Q: What is the target, and where does the binder sit?

A: It is a TetR family transcriptional regulator from Actinomycetes. The site spans helices and loops, with a pair of tyrosines and a pair of phenylalanines among polar residues.

Q: Here is the target sequence: MPGTKRESGKTASKTTPRSRKATREGGQTESPTNRRQALIDIAAELFAERGFQSTTVRDIGQAAGVLSGSLYYHFNSKENIVDEILSTFLDELLKASRAIVAENPDPADALRELIRAAFTSIGDHRAAITVLQNERRFLTQFAWFDHVSKTENSVRRVWLKVLQDGVTSGAFRPDLDPKVTYRFVRDSVWAAVRWYTPKGALTSAQLADQYLTLIMEGLSAPAVKSRTSAARGRSRARTPAS

And here is the starting minibinder, of 75 residues: SKEDKKIKKEYLKKLKQLLKDIDNSDNEEFKKSAEGKSLRQNVKELIEPIKEPDFPAHLSKKLFKYLLKQFEKLQ

Modelled complex:
Amino acid sequence: MPGTKRESGKTASKTTPRSRKATREGGQTESPTNRRQALIDIAAELFAERGFQSTTVRDIGQAAGVLSGSLYYHFNSKENIVDEILSTFLDELLKASRAIVAENPDPADALRELIRAAFTSIGDHRAAITVLQNERRFLTQFAWFDHVSKTENSVRRVWLKVLQDGVTSGAFRPDLDPKVTYRFVRDSVWAAVRWYTPKGALTSAQLADQYLTLIMEGLSAPAVKSRTSAARGRSRARTPAS
Amino acid sequence: SKEDKKIKKEYLKKLKQLLKDIDNSDNEEFKKSAEGKSLRQNVKELIEPIKEPDFPAHLSKKLFKYLLKQFEKLQ
């Protein structure tokens, strides 16, 4: 360096390194929230790919191209990171689930839209869903996981109300058990995270349509059972075979 | 700075002692638990990063206090 000395030198080039440096740092620095979120996203992918127990804070820093101090500036431990990953996902899912129910007073429509949103979340939150699916038994041993479980239970209650309302209204079979149904639907939809790729042959919406075709015929109230058999038998058994 | 190095050296010693205290705990249920194993690993993983010249001294103190509190809570 001359740097500069030259300072030597003067002139228009004396728009100095300090000026450029300050401009970059001041004008181009990501907000702390954006930087923090990028670290969370990278951690989520590593936890999903390698497992939570096998991933260290140093591994996350390496994948992000930052030193360990940068991670520890934002997080005290990898448990804090996974807590935030799962809590953020479930808070967003709860908010979306409540909005769907508010916008769809018909229980069958609400259930369809809940299922569609669940398939959308497989694309948008694949890492969080993978971690929850793979690590639940381990994570339930931590006291902090109780808060995550509470939010998950709130999502479950939204689904159970929709299913119960459908049974009560006659849209769904009267012998449908809402708790069992929710368990089957939730577990089967989330399991798709293990094999479904959003960039593959089917979009999440197309996958949801396939699933809805299969499940909704099993949930719907039987047409024959929704009529009194006396009325149908008496009203010309030959009515409609149609 | 020289004060930063002193602080980091102090908390490095404290972290190494905390790791020993975890290993020597009489509470076998804690040591076998997922929380106890995770705490031990978190203490161990912090030891090398603190030595890095760029690791902030104030984080050394903050993180040790956090880990110690978790240890005390799990006893």

How do they meet?

A: Binder helix 3 runs from the target's Phe138 and Phe142, past Glu79, to Tyr72. The following loop and helix 4 cover the target's Leu67, Tyr72, Tyr73 and Asn76. All structures and binding outcomes here are computed by a model, not measured.

Q: Trial 1 changes the binder by Asn42Asp/Pro49Met/His58Gln. Asn42 hydrogen-bonds to target Glu79, Pro49 rests on target Ser68 and Tyr72, and His58 has no regular partner. Would this strengthen the grip?

A: No, the predicted grip is far weaker, and the binder cannot be placed reliably. Aspartate may repel the negative target Glu79, though the three changes are not separated. The starting design stays.

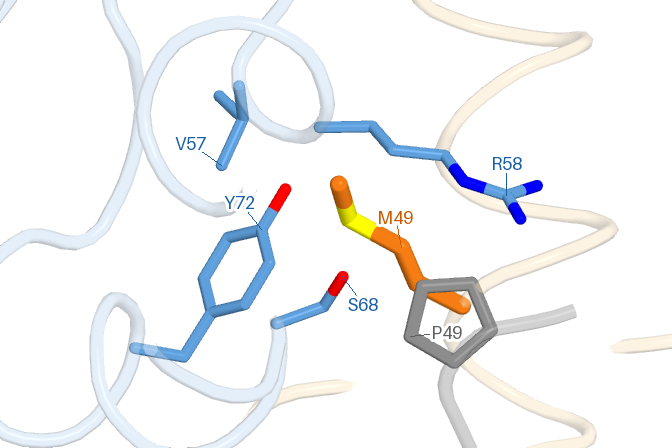
Pro49Met near target Val57, Arg58, Ser68 and Tyr72, with the old side chain gray, the new one orange and target residues blue. In every panel, a dashed line is a polar contact in that particular model; the discussion ignores those that don't recur across predictions.

Q: Trial 2 is Ser38Val/Lys62Arg/Tyr66Thr. Ser38 hydrogen-bonds to target Glu79 and touches Phe142, Lys62 grazes target Tyr73 and Asn76, and Tyr66 leans on that asparagine. Does the association become less stable?

A: No, predicted stability is about the same, so nothing is kept. Val38 loses the hydrogen bond but lies against target Glu79, Phe138 and Phe142, while binder Gln41 gains a bond to target Lys78. Arg62 and Thr66 make no lasting contact. Gains and losses may cancel.

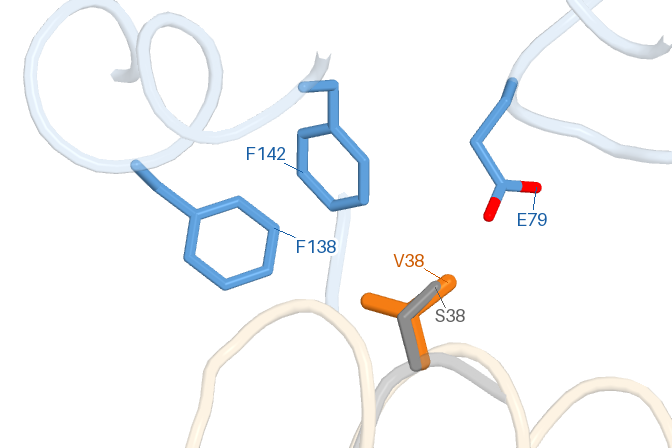
Ser38Val beside target Glu79, Phe138 and Phe142, with the old binder laid onto the new pose.

Q: Trial 3 is Lys44Ala, at a helix 3 position without consistent target contact. What happens to binding?

A: Decline, and a large one in the prediction. No dependable bound arrangement emerges, and the change is dropped. The contacts do not explain this.

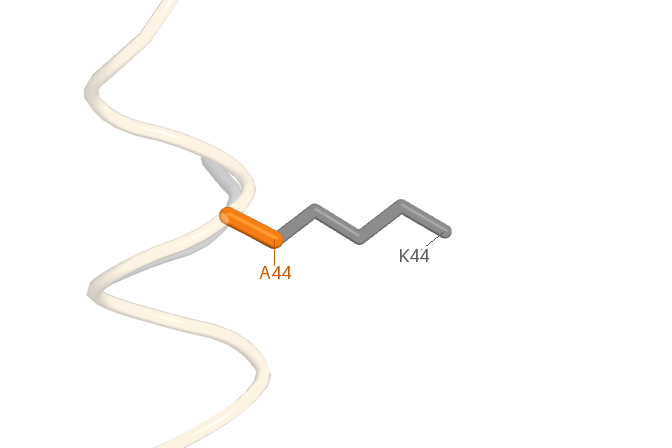
Lys44Ala laid onto the earlier design's pose, with no target residue close enough to draw.

Q: Trial 4 is Ala34Val/Ser38His/Leu59Val. Ala34 touches target Phe138, Gln141 and Phe142, Ser38 bonds to target Glu79, and Leu59 sits on target Tyr72 and Tyr73. Would the binder hold more tightly?

A: No, modelled binding stays roughly where it is, and the starting design remains. Both valines keep the old partners. His38 still bonds to target Glu79 and touches Phe142, adding target Phe52. Largely preserved interactions probably explain the tie.

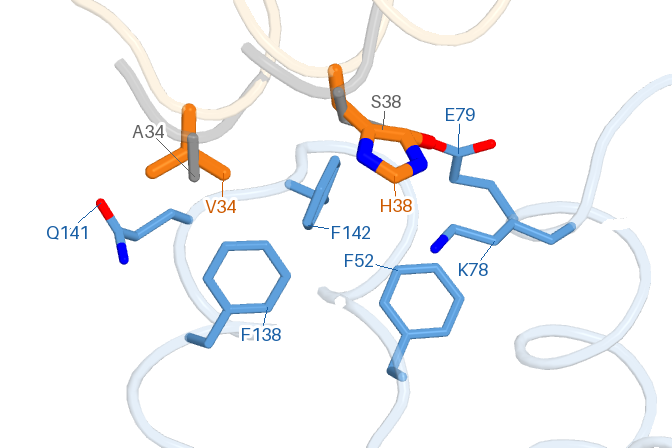
Ser38His and Ala34Val with target Phe52, Glu79, Phe138, Gln141 and Phe142.

Q: Trial 5 is His58Gln/Leu59Val/Lys62Arg, all in helix 4. His58 lacks a partner, Leu59 meets the target's tyrosine pair, and Lys62 brushes target Tyr73 and Asn76. Is the complex destabilized?

A: No, it is predicted to be more stable, making this the best design so far. Gln58 stays free and Val59 keeps both tyrosines. Arg62 hydrogen-bonds to target Asn76 and the backbone of target Tyr72 and Tyr73. Its guanidinium group can donate in several directions, a plausible source of the gain. It makes no such bonds in trial 2, however, so its neighbours probably matter.

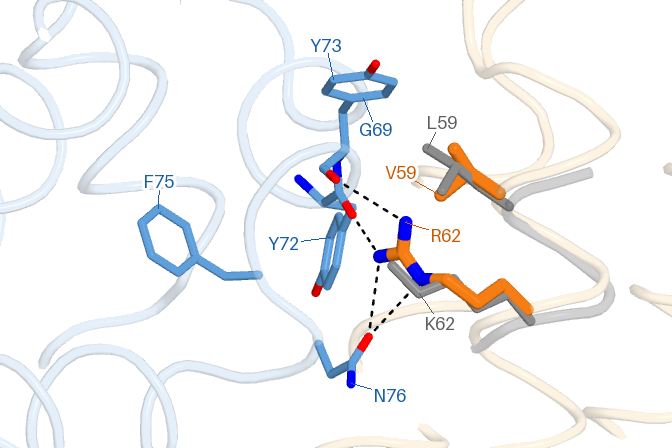
Lys62Arg and Leu59Val with target Gly69, Tyr72, Tyr73, Phe75 and Asn76.

Q: Trial 6 adds Glu35Phe/Asp54Ser/Arg62Ser to that design. Glu35 touches target Phe142 and bonds to the target's Ala143 backbone, Asp54 rests on target Leu67, and Arg62 has its new hydrogen bonds. What is the binding consequence?

A: Decline, as computed, so these changes are discarded. Phe35 keeps target Phe142 without the backbone bond, Ser54 only skims target Leu67, and Ser62 loses contact. Serine is probably too short to replace arginine, although all three positions lose something.

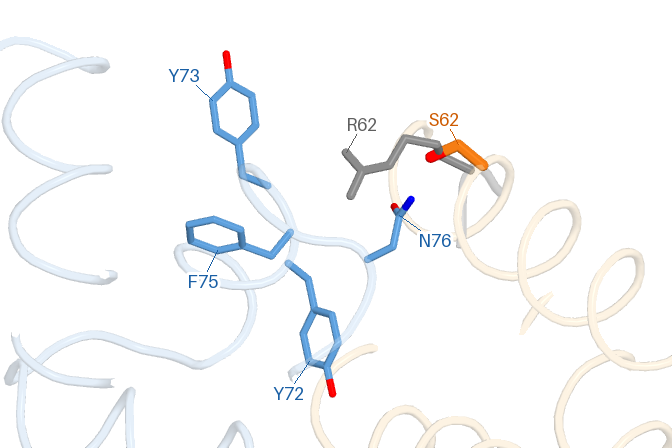
Arg62Ser with target Tyr72, Tyr73, Phe75 and Asn76.

Q: Trial 7 is Glu35Trp/Arg62Thr/Tyr66Gln. Glu35 and Arg62 both bond to the target backbone, and Tyr66 lies against target Asn76. Would this tighten the grip?

A: No, the expected grip weakens, and nothing carries forward. Trp35 covers target Gln141 and Phe142, and Gln66 bonds to target Asn76, but Thr62 has no steady partner. The new contacts apparently cannot repay the lost backbone bonds.

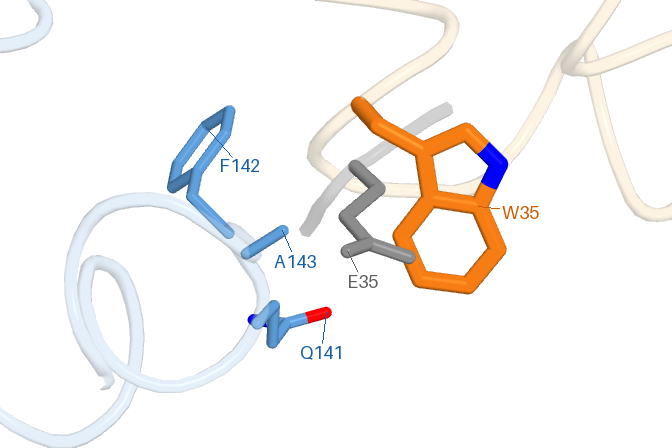
Glu35Trp with target Gln141, Phe142 and Ala143.

Q: Trial 8 is Glu52Gln/Val59Leu/Arg62Tyr. Glu52, in the loop, grazes target Leu67 and Ser68. Val59 touches the target's tyrosines, and Arg62 bonds to their backbone. Does the association lose stability?

A: Yes, it is predicted to be far less stable, with no trustworthy placement, and is set aside. Leucine at 59 is tolerated in the starting design, so suspicion falls more on Tyr62, which cannot reproduce arginine's bonds, or on Gln52.

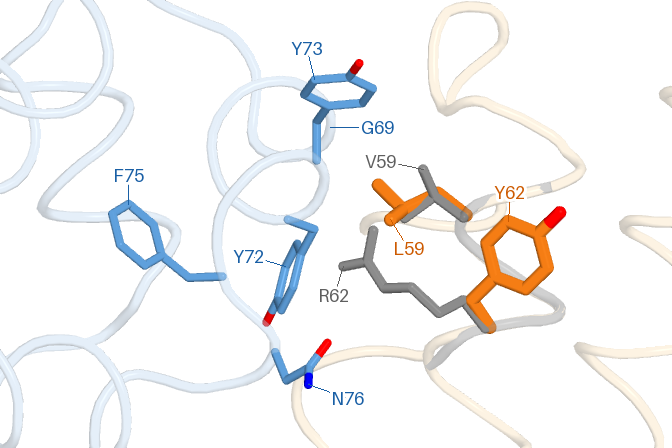
Arg62Tyr and Val59Leu laid onto the earlier pose, near target Tyr72, Tyr73, Phe75 and Asn76.

Q: Trial 9 is Glu45Arg/Glu52Arg/Phe55Tyr. Glu45 touches target Thr56, Glu52 brushes target Leu67 and Ser68, and Phe55 sits against target Gly69 and Tyr72. Which word describes the effect on binding?

A: Decline. The predicted loss is large, the binder's position is uncertain, and the changes are dropped. Swapping two acids for arginines could create repulsion near target Arg58, and the hydroxyl of Tyr55 might crowd a snug contact.

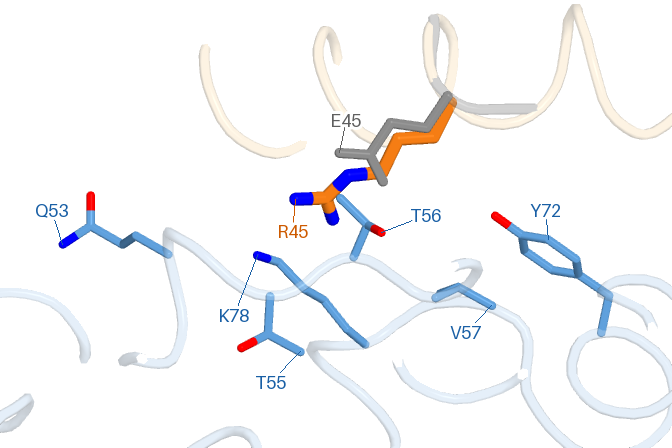
Glu45Arg laid onto the earlier pose, near target Thr56, Val57, Tyr72 and Lys78.

Q: Trial 10 is Ala34Val/Glu52Gly/Arg62Ala. Ala34 meets target Gln141 and Phe142, Glu52 skims target Leu67 and Ser68, and Arg62 bonds to target Tyr72, Tyr73 and Asn76. Would binding strengthen?

A: No, computed binding is much weaker, without a credible bound arrangement, so none is kept. Val34 is tolerated in trial 4, making the loss of arginine's bonds or a loop loosened by glycine the likelier cause.

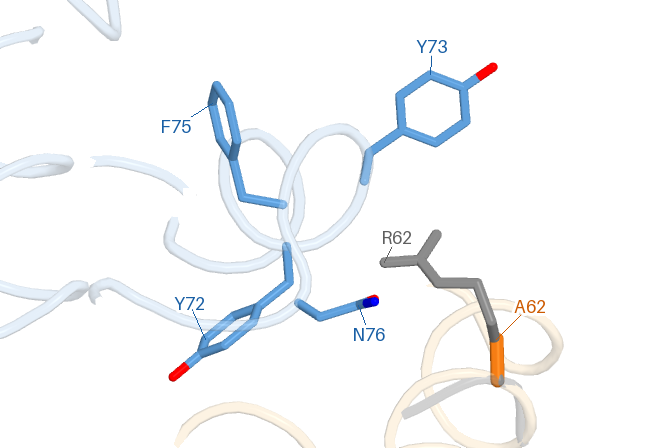
Arg62Ala laid onto the earlier pose, near target Tyr72, Tyr73, Phe75 and Asn76.

Q: Trial 11 is Pro49Met alone, where proline rests on target Ser68 and Tyr72. Does it make the association less stable?

A: No, predicted stability rises, and this becomes the best design so far. Met49 keeps both partners and reaches target Val57, suggesting that its long, nonpolar chain fills space proline cannot. Binder Glu45 gains a bond to that valine's backbone, Glu52 forms a salt bridge with target Arg58, and Pro56 meets target Gly69, although Arg62 loses its bond to target Tyr73. In hindsight, Asn42Asp looks the likeliest problem in trial 1.

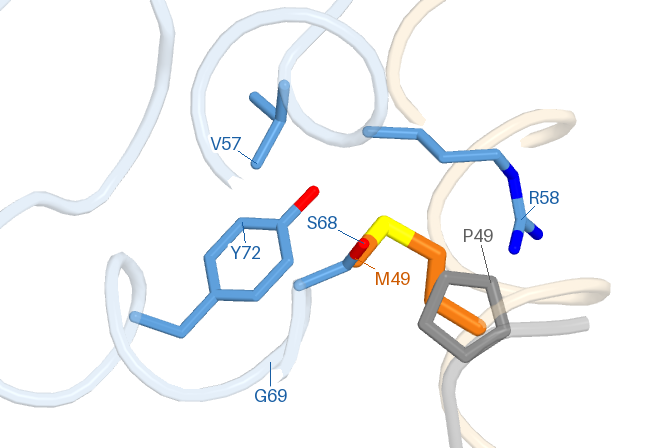
Pro49Met with target Val57, Arg58, Ser68, Gly69 and Tyr72.

Q: Trial 12 is Lys2Glu, in helix 1, where the lysine has no target partner. A verdict on its effect on binding?

A: Decline, according to the model, so Lys2 stays. Glu2 has no partner either, yet binder Met49 loses target Val57 and Glu45 loses its bond to that residue's backbone. The effect seems indirect, and its cause is unclear.

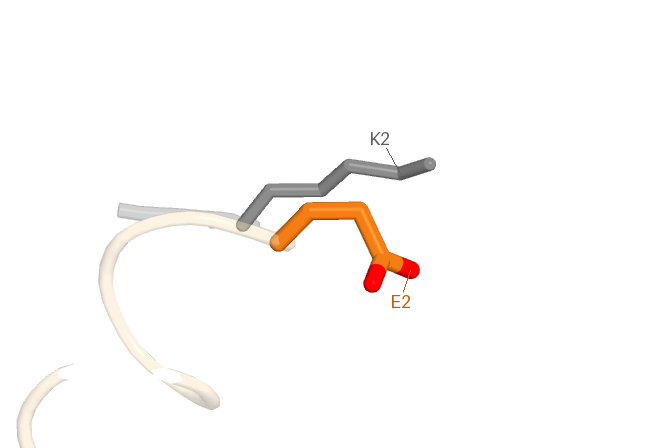
Lys2Glu, with no target residue near enough to show.

Q: Trial 13 is Lys51Gln/Asp54Glu/Leu67His. Asp54 touches target Leu67, while the binder's own Lys51 and Leu67 make no regular contact. Would this strengthen the hold?

A: Yes, predicted binding is far stronger, and this is now the best design so far. Gln51 stays free, Glu54 still touches target Leu67, and His67 just grazes target Asn76 and Ser77. These contacts do not explain so large a gain. Removing a positive charge might ease the approach to target Arg58, but no change can be credited alone.

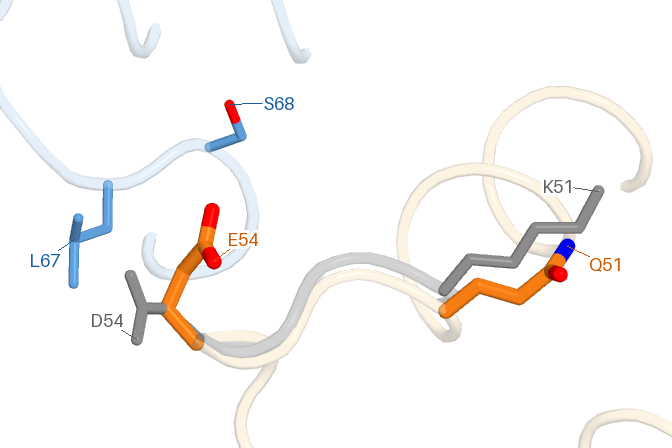
Asp54Glu and Lys51Gln with target Leu67 and Ser68.

Q: Trial 14 is Met49Asp/Val59Leu/Leu63Gln. All three old residues touch target Tyr72. Met49 also meets target Val57 and Ser68, Val59 target Tyr73, and Leu63 target Asn76. Does stability fall?

A: No, modelled stability is about the same, and the changes are not adopted. Asp49 gives up target Val57 but forms a salt bridge with target Arg58 and a hydrogen bond to Tyr72. Leu59 adds target Gly69, and Gln63 bonds to target Asn76 and the Tyr72 backbone. Binder Glu45 also loses target Val57, so new polar bonds may simply offset lost contacts.

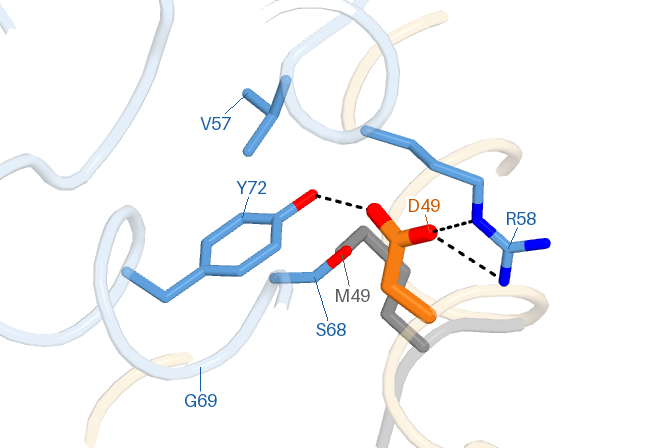
Met49Asp with target Val57, Arg58, Ser68, Gly69 and Tyr72.

Q: Trial 15 is Glu45Trp/Arg62Leu/His67Tyr. Glu45 now bonds to the backbone of target Val57 and Arg58, and Arg62 to target Asn76 and the backbone of Tyr72 and Phe75. His67 brushes target Asn76 and Ser77. How does binding respond?

A: Decline, predicted to be steep, with no reliable placement. The changes are rejected. Tryptophan cannot accept hydrogen bonds as glutamate does, and leucine's side chain donates none, so both backbone attachments are probably lost.

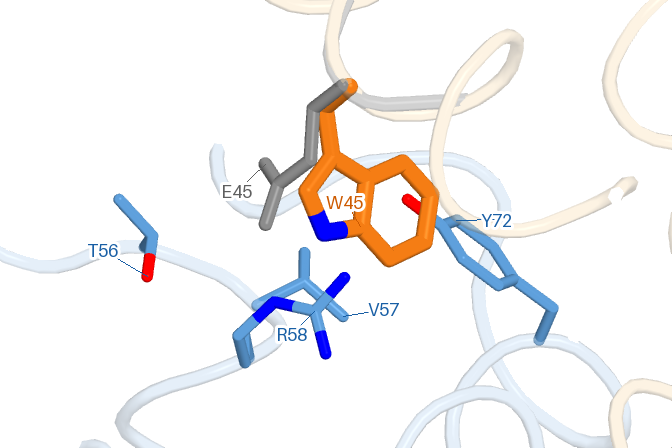
Glu45Trp laid onto the earlier pose, near target Thr56, Val57, Arg58 and Tyr72.

Q: Trial 16 is Glu10Lys/Lys44Ala/Lys65Asn, at positions without lasting target contact. Would the grip improve?

A: No, expected binding stays roughly level, and nothing is kept. The new residues also stay off the target. The large loss with Lys44Ala in trial 3 thus seems to depend on the surrounding sequence.

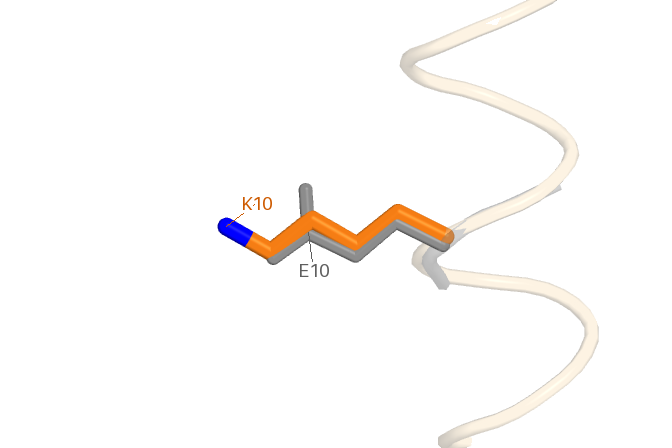
Glu10Lys, with no target residue within drawing range.

Q: Trial 17 is His67Tyr alone, where histidine lightly touches target Asn76 and Ser77. Is the association less stable?

A: No, predicted stability is about the same, so His67 stays. Tyr67 bonds to the backbone of target Asn76, and binder Glu35 picks up target Gln141, apparently to little effect. This points to the changes at 45 and 62 as the trouble in trial 15.

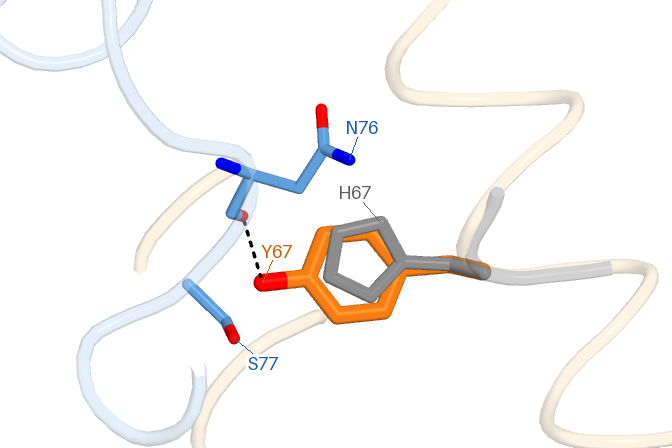
His67Tyr with target Asn76 and Ser77.

Q: Which design is best overall?

A: The one from trial 13, predicted to bind far better than the start. It carries Pro49Met/Lys51Gln/Asp54Glu/His58Gln/Leu59Val/Lys62Arg/Leu67His, and its sequence is: SKEDKKIKKEYLKKLKQLLKDIDNSDNEEFKKSAEGKSLRQNVKELIEMIQEPEFPAQVSKRLFKYHLKQFEKLQ

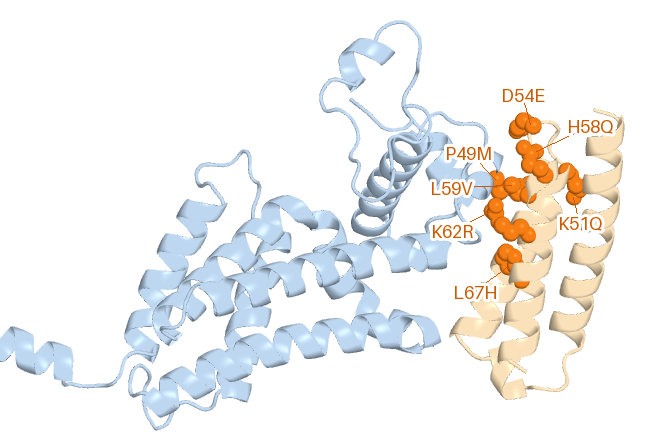
The whole final complex, with the target pale blue, the binder pale orange and side chains that differ from the start as orange spheres.

Q: What does this target want from a binder?

A: The predictions favor nonpolar cover around target Tyr72 and Tyr73, supplied by binder Leu46, Met49, Phe55, Pro56, Val59 and Leu63. Methionine at 49 is the only gain traced to a single change, though a variant with aspartate there and glutamine at 63 holds level while making polar bonds.

Around that patch, they favor long polar side chains: Glu45 for the backbone of target Val57 and Arg58, Glu52 for that arginine's charge, Gln58 for target Tyr73, and Arg62 for target Asn76 and the nearby backbone. At the other end, binder Ala34 and Glu35 cover target Phe142, while the neutral donors Ser38 and Asn42 suit target Glu79. Binder Gln51, Glu54 and His67 are favored as a set, for unclear reasons.

The predictions argue against an acid at 42, arginine or tryptophan at 45, and replacing Arg62, although each warning comes from combined changes. Extra contacts at 38 or 67 do not by themselves promise stronger predicted binding.